The starting design was a 75-residue minibinder with three helices, and it had no reliably defined position on its target, an LtfC/p132/Gp6 beta-sandwich domain-containing protein.

Target sequence: MIGNVAIVDRINLIQGQDLAHRWDVPAGDGLPAGTTVTLYMYSHNFSETLGIWPSIDVDTSGASFFIEAEDLEPIPAGARFRVYLIYPDSPKPRLVWILGTVSRQG

Starting binder sequence: GRLFTLEEREEIARRLREEFVEVLDRVAEKNGFSPETERMMKEHMAAQLSNPDGETFEELAADNQEFIEELRALL

Predicted complex (target, then binder):
């Protein structure tokens, strides 16, 4: 069973540094094969989508992301983010897995 | 907006879980979801509304409402 309560987290962006990050699935069945995982970043009030990035790797233990610093440059401190899952063999509706805010350093 | 009270959150969660199961059962039948996918989606939704604090609950309830509406559009 992977159906834990959604994870509240924070993404800290460092000026000029790529984001390389992984979220792990808590104990349970893990992510089934064919699951897709996508990170969305929004303005602080969700009025604008600032970026959309699919994970670079999904396995039973979690999902990994790599985003170049250039693509993160426009993301301000206080932006919101959500990580969505789409389970295999389903239509495209997405379920939130992780949500939170973006902070910046530098 | 003010945060929901505990009683309000329990009622909203009950309504969302009931609506989600009803809609998901119909969508899964129409679209041929595997039983495993349907089970995992139900468990995911049930867990999300079981224990969040007020601010987190408000965000999750809104996401669940959108998700249910997207599922309903597939009928």
């Amino acid at each position: 069973m992977i159906g834990n309560v959604a994870i509240v987290d924070r993404i800290n962006l460092i000026q000029g540094q790529d984001l390389a990050h992984r979220w792990d699935v808590p104990a349970g069945d893990g992510l089934p094969a064919g699951t897709t995982v996508t990170l969305y970043m929004y303005s602080h009030n969700f009025s604008e989508t600032l970026g959309i990035w699919p994970s670079i790797d999904v396995d039973t233990s979690g999902a990994s992301f790599f985003i170049e610093a250039e693509d993160l440059e426009p993301i301000p401190a206080g932006a919101r983010f959500r990580v969505y899952l789409i389970y295999p063999d389903s239509p495209k509706p997405r379920l939130v897995w992780i949500l939170g805010t973006v902070s910046r350093q530098g | 907006g003010r945060l929901f009270t505990l009683e309000e959150r329990e009622e909203i969660a009950r309504r969302l879980r009931e609506e989600f199961v009803e809609v998901l059962d119909r969508v899964a039948e129409k679209n041929g979801f595997s039983p495993e996918t349907e089970r995992m989606m139900k468990e995911h939704m049930a867990a999300q509304l079981s224990n969040p604090d007020g601010e987190t609950f408000e965000e999750l309830a809104a996401d669940n409402q959108e998700f249910i509406e997207e599922l309903r559009a597939l009928l």

Every structure and outcome here came from computer prediction, not from an assay. Each variant was built on and compared with the best design so far, called the parent.

The first replacement, H44Q, changed a histidine in binder helix 2 whose partners could not be assigned. The variant ranked worse and was dropped. Its placement was also uncertain, so no contact explained the result.

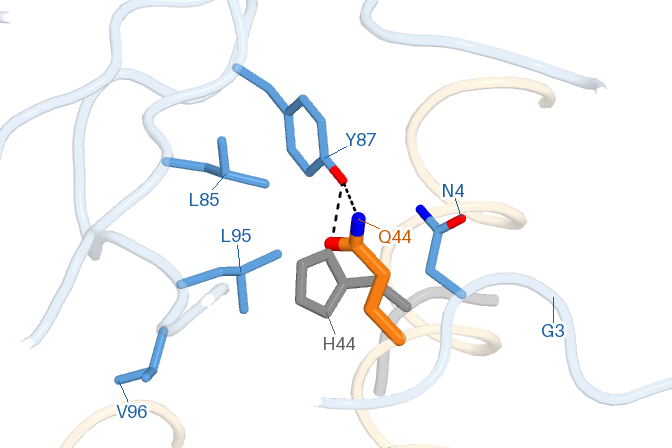
H44Q near target Tyr87, Leu95 and Val96, with the old side chain gray, the new one orange and target residues blue. Throughout, dashed lines are the polar contacts of just the one model drawn; the text goes by what most predictions agree on, which may be fewer bonds.

D63I replaced an aspartate in helix 3, likewise without assignable partners. This variant was predicted to bind more tightly and became the parent. The binder now had a defined position, with Ile63 against target Arg82 and Val96. A nonpolar side chain probably suited the valine and the arginine's hydrocarbon stem.

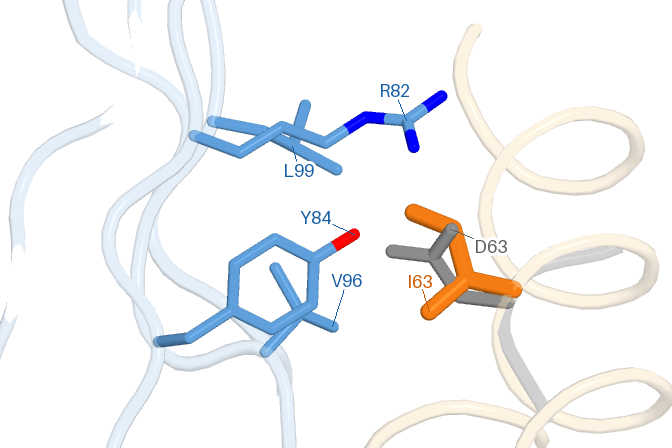
D63I beside target Arg82, Tyr84, Val96 and Leu99.

R39M/H44W/E59Q altered three contacting residues. In helix 2, Arg39 had paired with target Asp29, while His44 touched target Ile2, Leu85 and Leu95 and hydrogen-bonded to Tyr87 and the Val96 backbone. In helix 3, Glu59 had formed salt bridges with target Arg80 and Arg82. The combination ranked worse and lost its defined placement. Lost charge pairs or the bulky tryptophan could have been responsible.

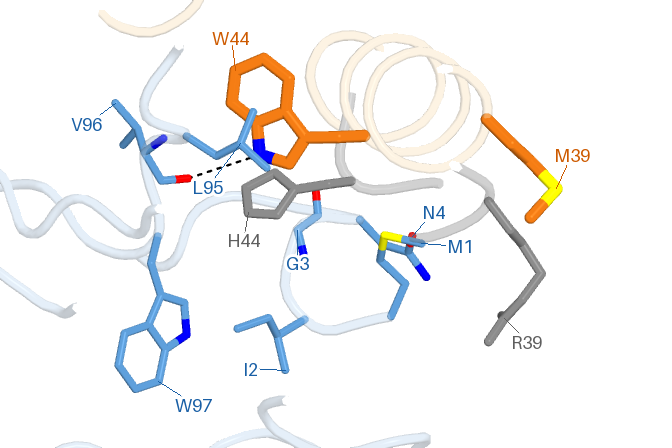
H44W and R39M, with target residues including Ile2, Leu95 and Trp97.

E59G removed only the glutamate side chain, which had also lain against target Phe46 and Leu99. Predicted binding was far weaker, and no dependable arrangement remained. The two salt bridges probably helped anchor the binder, although glycine might also have loosened helix 3.

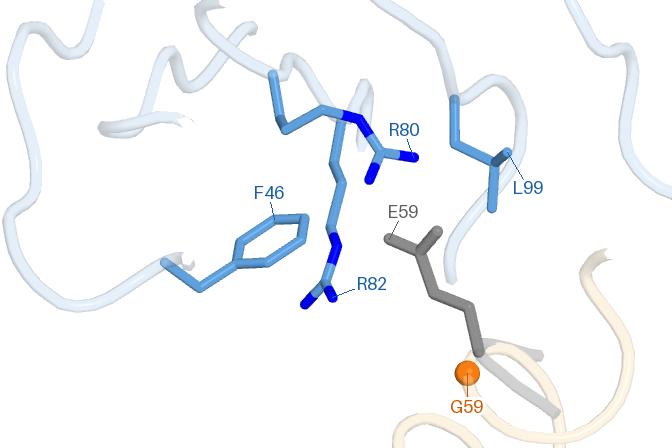
E59G overlaid on the parent's pose, near target Phe46, Arg80, Arg82 and Leu99.

S34N changed a binder loop serine that grazed target Asp89. The ranking hardly moved, so the parent stayed. Asparagine made similarly marginal contact, and binder Leu71 left target Pro93 at no evident cost.

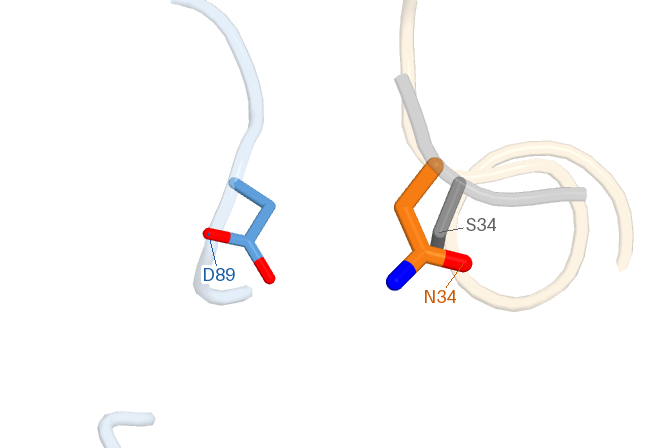
S34N beside target Asp89.

V27L/M41E/E70Y changed one residue in each helix. Binder Met41 had rested on target Tyr87 and Leu95, whereas Val27 only brushed target Pro91, and Glu70 target Pro93 and Arg94. The set was predicted to destabilize the complex greatly, and the binder's position became uncertain. Burying a charge at position 41 was a plausible cause, but that replacement was never tested alone.

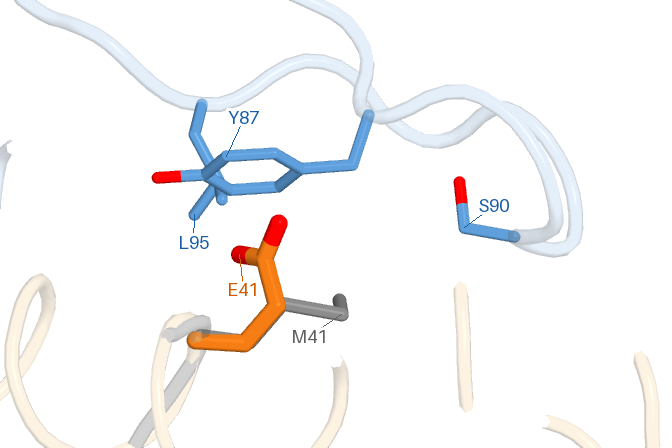
M41E overlaid on the parent's pose, near target Tyr87, Ser90 and Leu95.

F67Q replaced a helix 3 phenylalanine lying across target Pro93, Arg94 and Leu95. It ranked far better and was carried forward. Gln67 touched target Leu95 and Val96 and hydrogen-bonded to the Val96 backbone, suggesting that this strand offered a polar group the ring could not satisfy. Other contacts rearranged too, with binder Phe20 reaching target Leu95 and binder Asn31 reaching target Pro91.

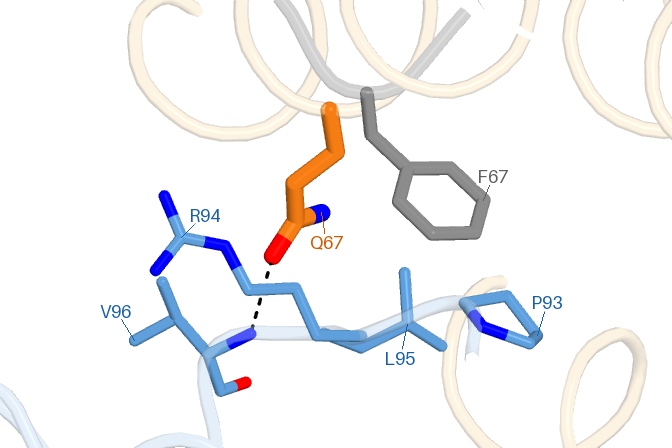
F67Q beside target Pro93, Arg94, Leu95 and Val96.

Q65R changed a helix 3 glutamine with no consistent target contact. Predicted binding was essentially unchanged, and the replacement was not kept. Arginine found no steady partner either, which probably explained the indifference.

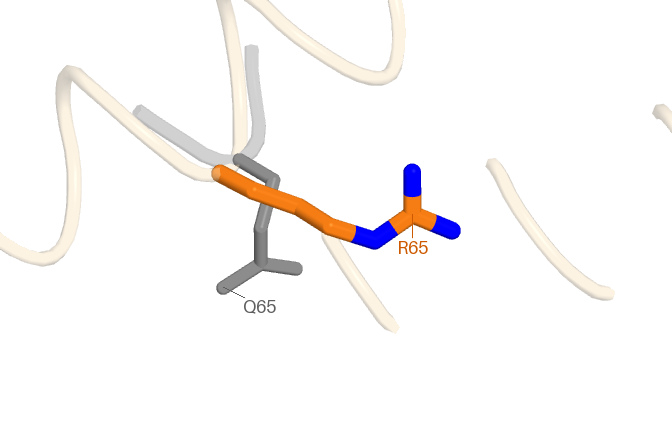
Q65R, with no target residue close enough to draw.

I63M exchanged the isoleucine that now sat on target Val96 and Leu99. The variant ranked level with the parent, and isoleucine stayed. Methionine still touched target Val96, so the site appeared to accept more than one nonpolar shape.

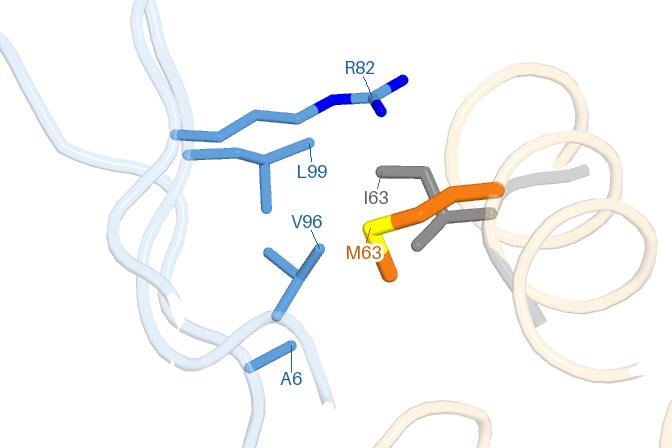
I63M among target Ala6, Arg82, Val96 and Leu99.

H44Q/D53E/I63D combined two revisited positions with a binder loop residue, Asp53, that had no lasting contact. His44 had touched target Leu95 and Trp97 and bonded to the Val96 backbone, while Ile63 lay on target Val96 and Leu99. Together the replacements were expected to hurt. The binder shifted, with Gln44 keeping the backbone bond and Asp63 gaining a salt bridge to target Arg82 and a hydrogen bond to Tyr84. Those polar contacts may not have repaid the loss of isoleucine, though no single replacement could be blamed.

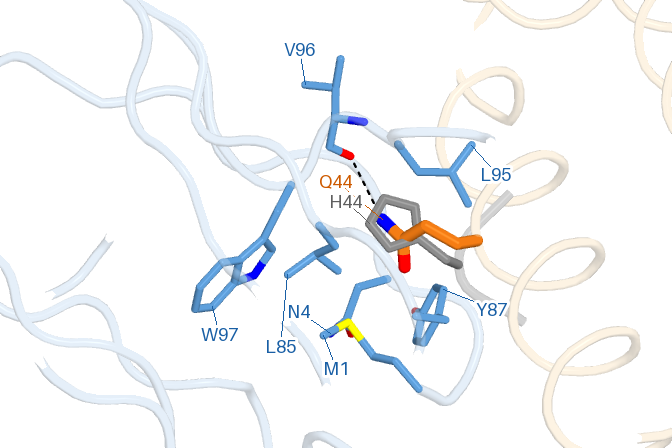
H44Q from this combination, near target Leu95, Val96 and Trp97.

M40N replaced a helix 2 methionine resting on target Pro32. It was predicted to stabilize the complex and joined the parent. Asn40 kept that contact, reached target Tyr87, and hydrogen-bonded to both Tyr87 and the target's Gly30 backbone. The short amide apparently matched polar groups that methionine had left unused.

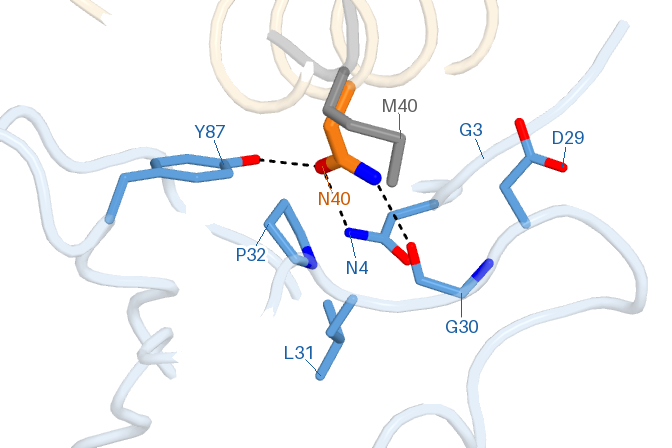
M40N near target Gly30, Pro32 and Tyr87.

E43D shortened a helix 2 glutamate lying close to the like-charged target Asp29. It made no appreciable difference to the ranking and was left behind. Aspartate kept a negative charge nearby, so any repulsion presumably persisted.

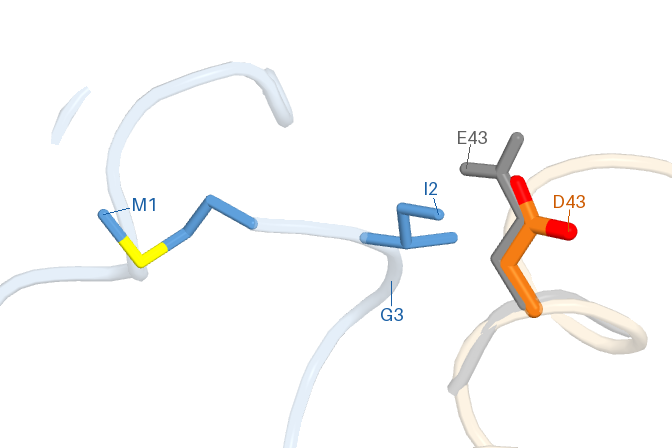
E43D with target Met1, Ile2 and Gly3.

F33A trimmed a binder loop phenylalanine that lay against target Asp89 and Pro93. The variant was predicted to bind more weakly. Alanine only skimmed target Ser90 and Pro91, and binder Ser34 lost its backbone hydrogen bond to target Asp89. The ring probably helped seat the two loops together, and new contacts elsewhere with target Pro91 did not compensate.

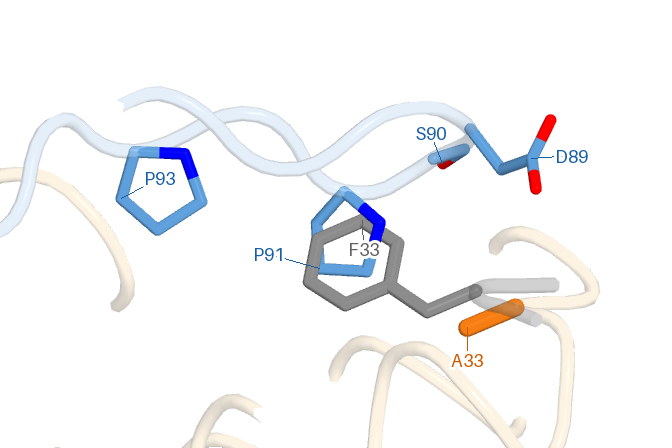
F33A beside target Asp89, Ser90, Pro91 and Pro93.

E36A/H44Q/N64V spanned helices 2 and 3. Binder Glu36 had touched target Pro32, His44 had touched target Leu85 and Trp97, and Asn64 had no regular partner. This variant ranked better and became the parent. Ala36 stayed on the proline, Val64 found no partner, and Gln44 met target Leu95 and Trp97 and bonded to the Val96 backbone. That bond may have contributed, but H44Q had appeared in two variants that ranked worse, so the gain could have depended on its companions or on the changed parent.

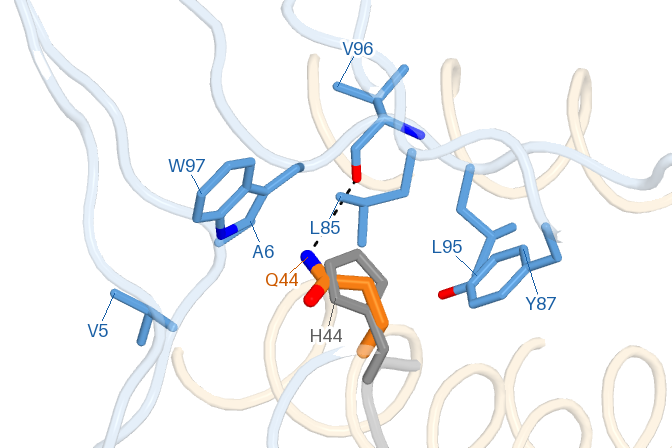
H44Q from this set, among target Leu85, Leu95, Val96 and Trp97.

N40M restored methionine in place of the asparagine bonded to target Gly30 and Tyr87. The reversal ranked far worse. Met40 retained only target Pro32, which binder Ala36 no longer touched. This reinforced the inference that the amide's hydrogen bonds mattered.

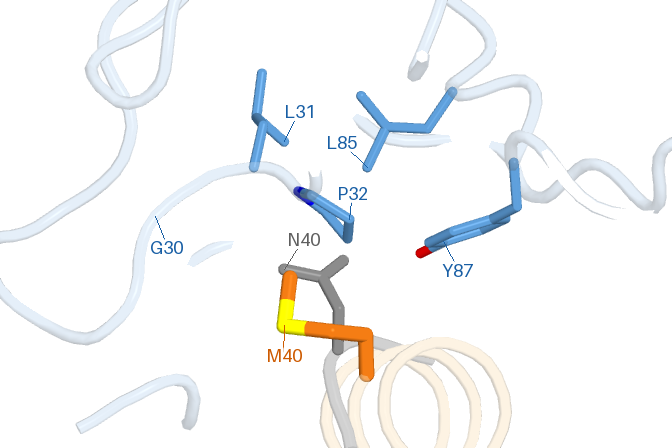
N40M near target Gly30, Pro32 and Tyr87.

Q48L replaced a helix 2 glutamine that touched target Ala6 and bonded to the target's Val96 backbone. It was expected neither to help nor to hurt, and glutamine was retained. Leucine merely grazed target Ile7 and Val96, and the contacts did not explain why losing the bond was tolerated.

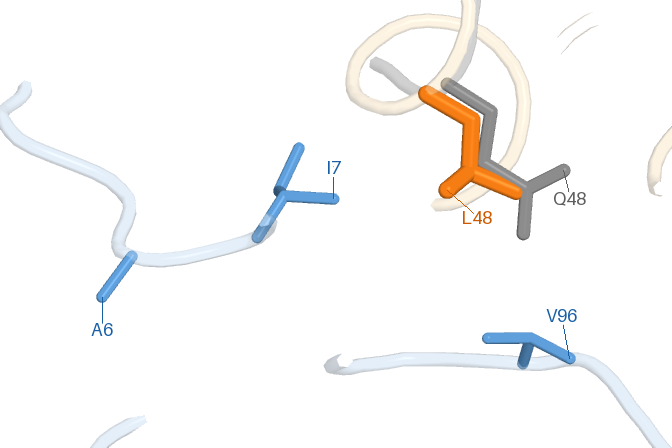
Q48L beside target Ala6, Ile7 and Val96.

E70L changed a helix 3 glutamate that now formed a salt bridge with target Arg94. Weaker binding was predicted, so the parent stood. Leucine made no steady contact, and the bridge from binder Glu66 to target Arg82 also vanished. Charge pairing probably helped hold this helix in place.

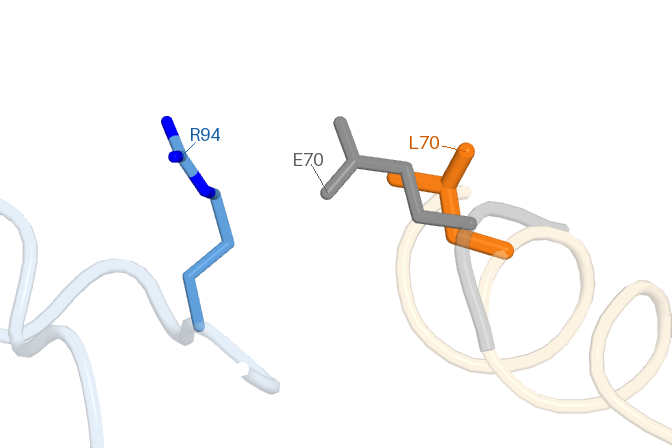
E70L beside target Arg94.

The best design overall carried E36A/M40N/H44Q/D63I/N64V/F67Q. It ranked far better than the start and had a confidently predicted interface.

Final binder sequence: GRLFTLEEREEIARRLREEFVEVLDRVAEKNGFSPATERNMKEQMAAQLSNPDGETFEELAAIVQEQIEELRALL

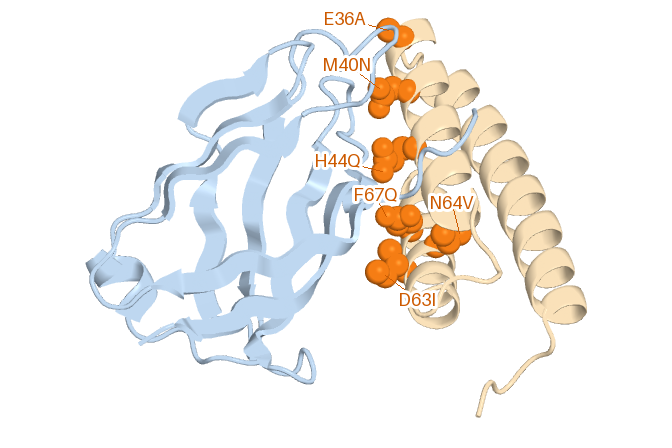
The final complex, with the target pale blue, the binder pale orange and side chains that differ from the start as orange spheres.

The predictions favored a binder that combined nonpolar packing around target Leu95 and Val96 with well-placed amides. The clearest gains came from binder Gln67 bonding to the target's Val96 backbone, Asn40 bridging target Gly30 and Tyr87, and a nonpolar residue at position 63, where isoleucine and methionine served about equally. Acidic binder residues at 59 and 70 were favored opposite target Arg80 and Arg94, as was the Phe33 ring against the target loop from Asp89 to Pro93. Support for binder Met41 and Gln44 was less direct, coming from combined replacements, while positions 34, 43, 48 and 65 tolerated the changes tried.

The predictions disfavored removing either of those acids, shrinking binder Phe33, or returning to methionine at 40, aspartate at 63 or phenylalanine at 67. More tentatively, they argued against a charge at position 41.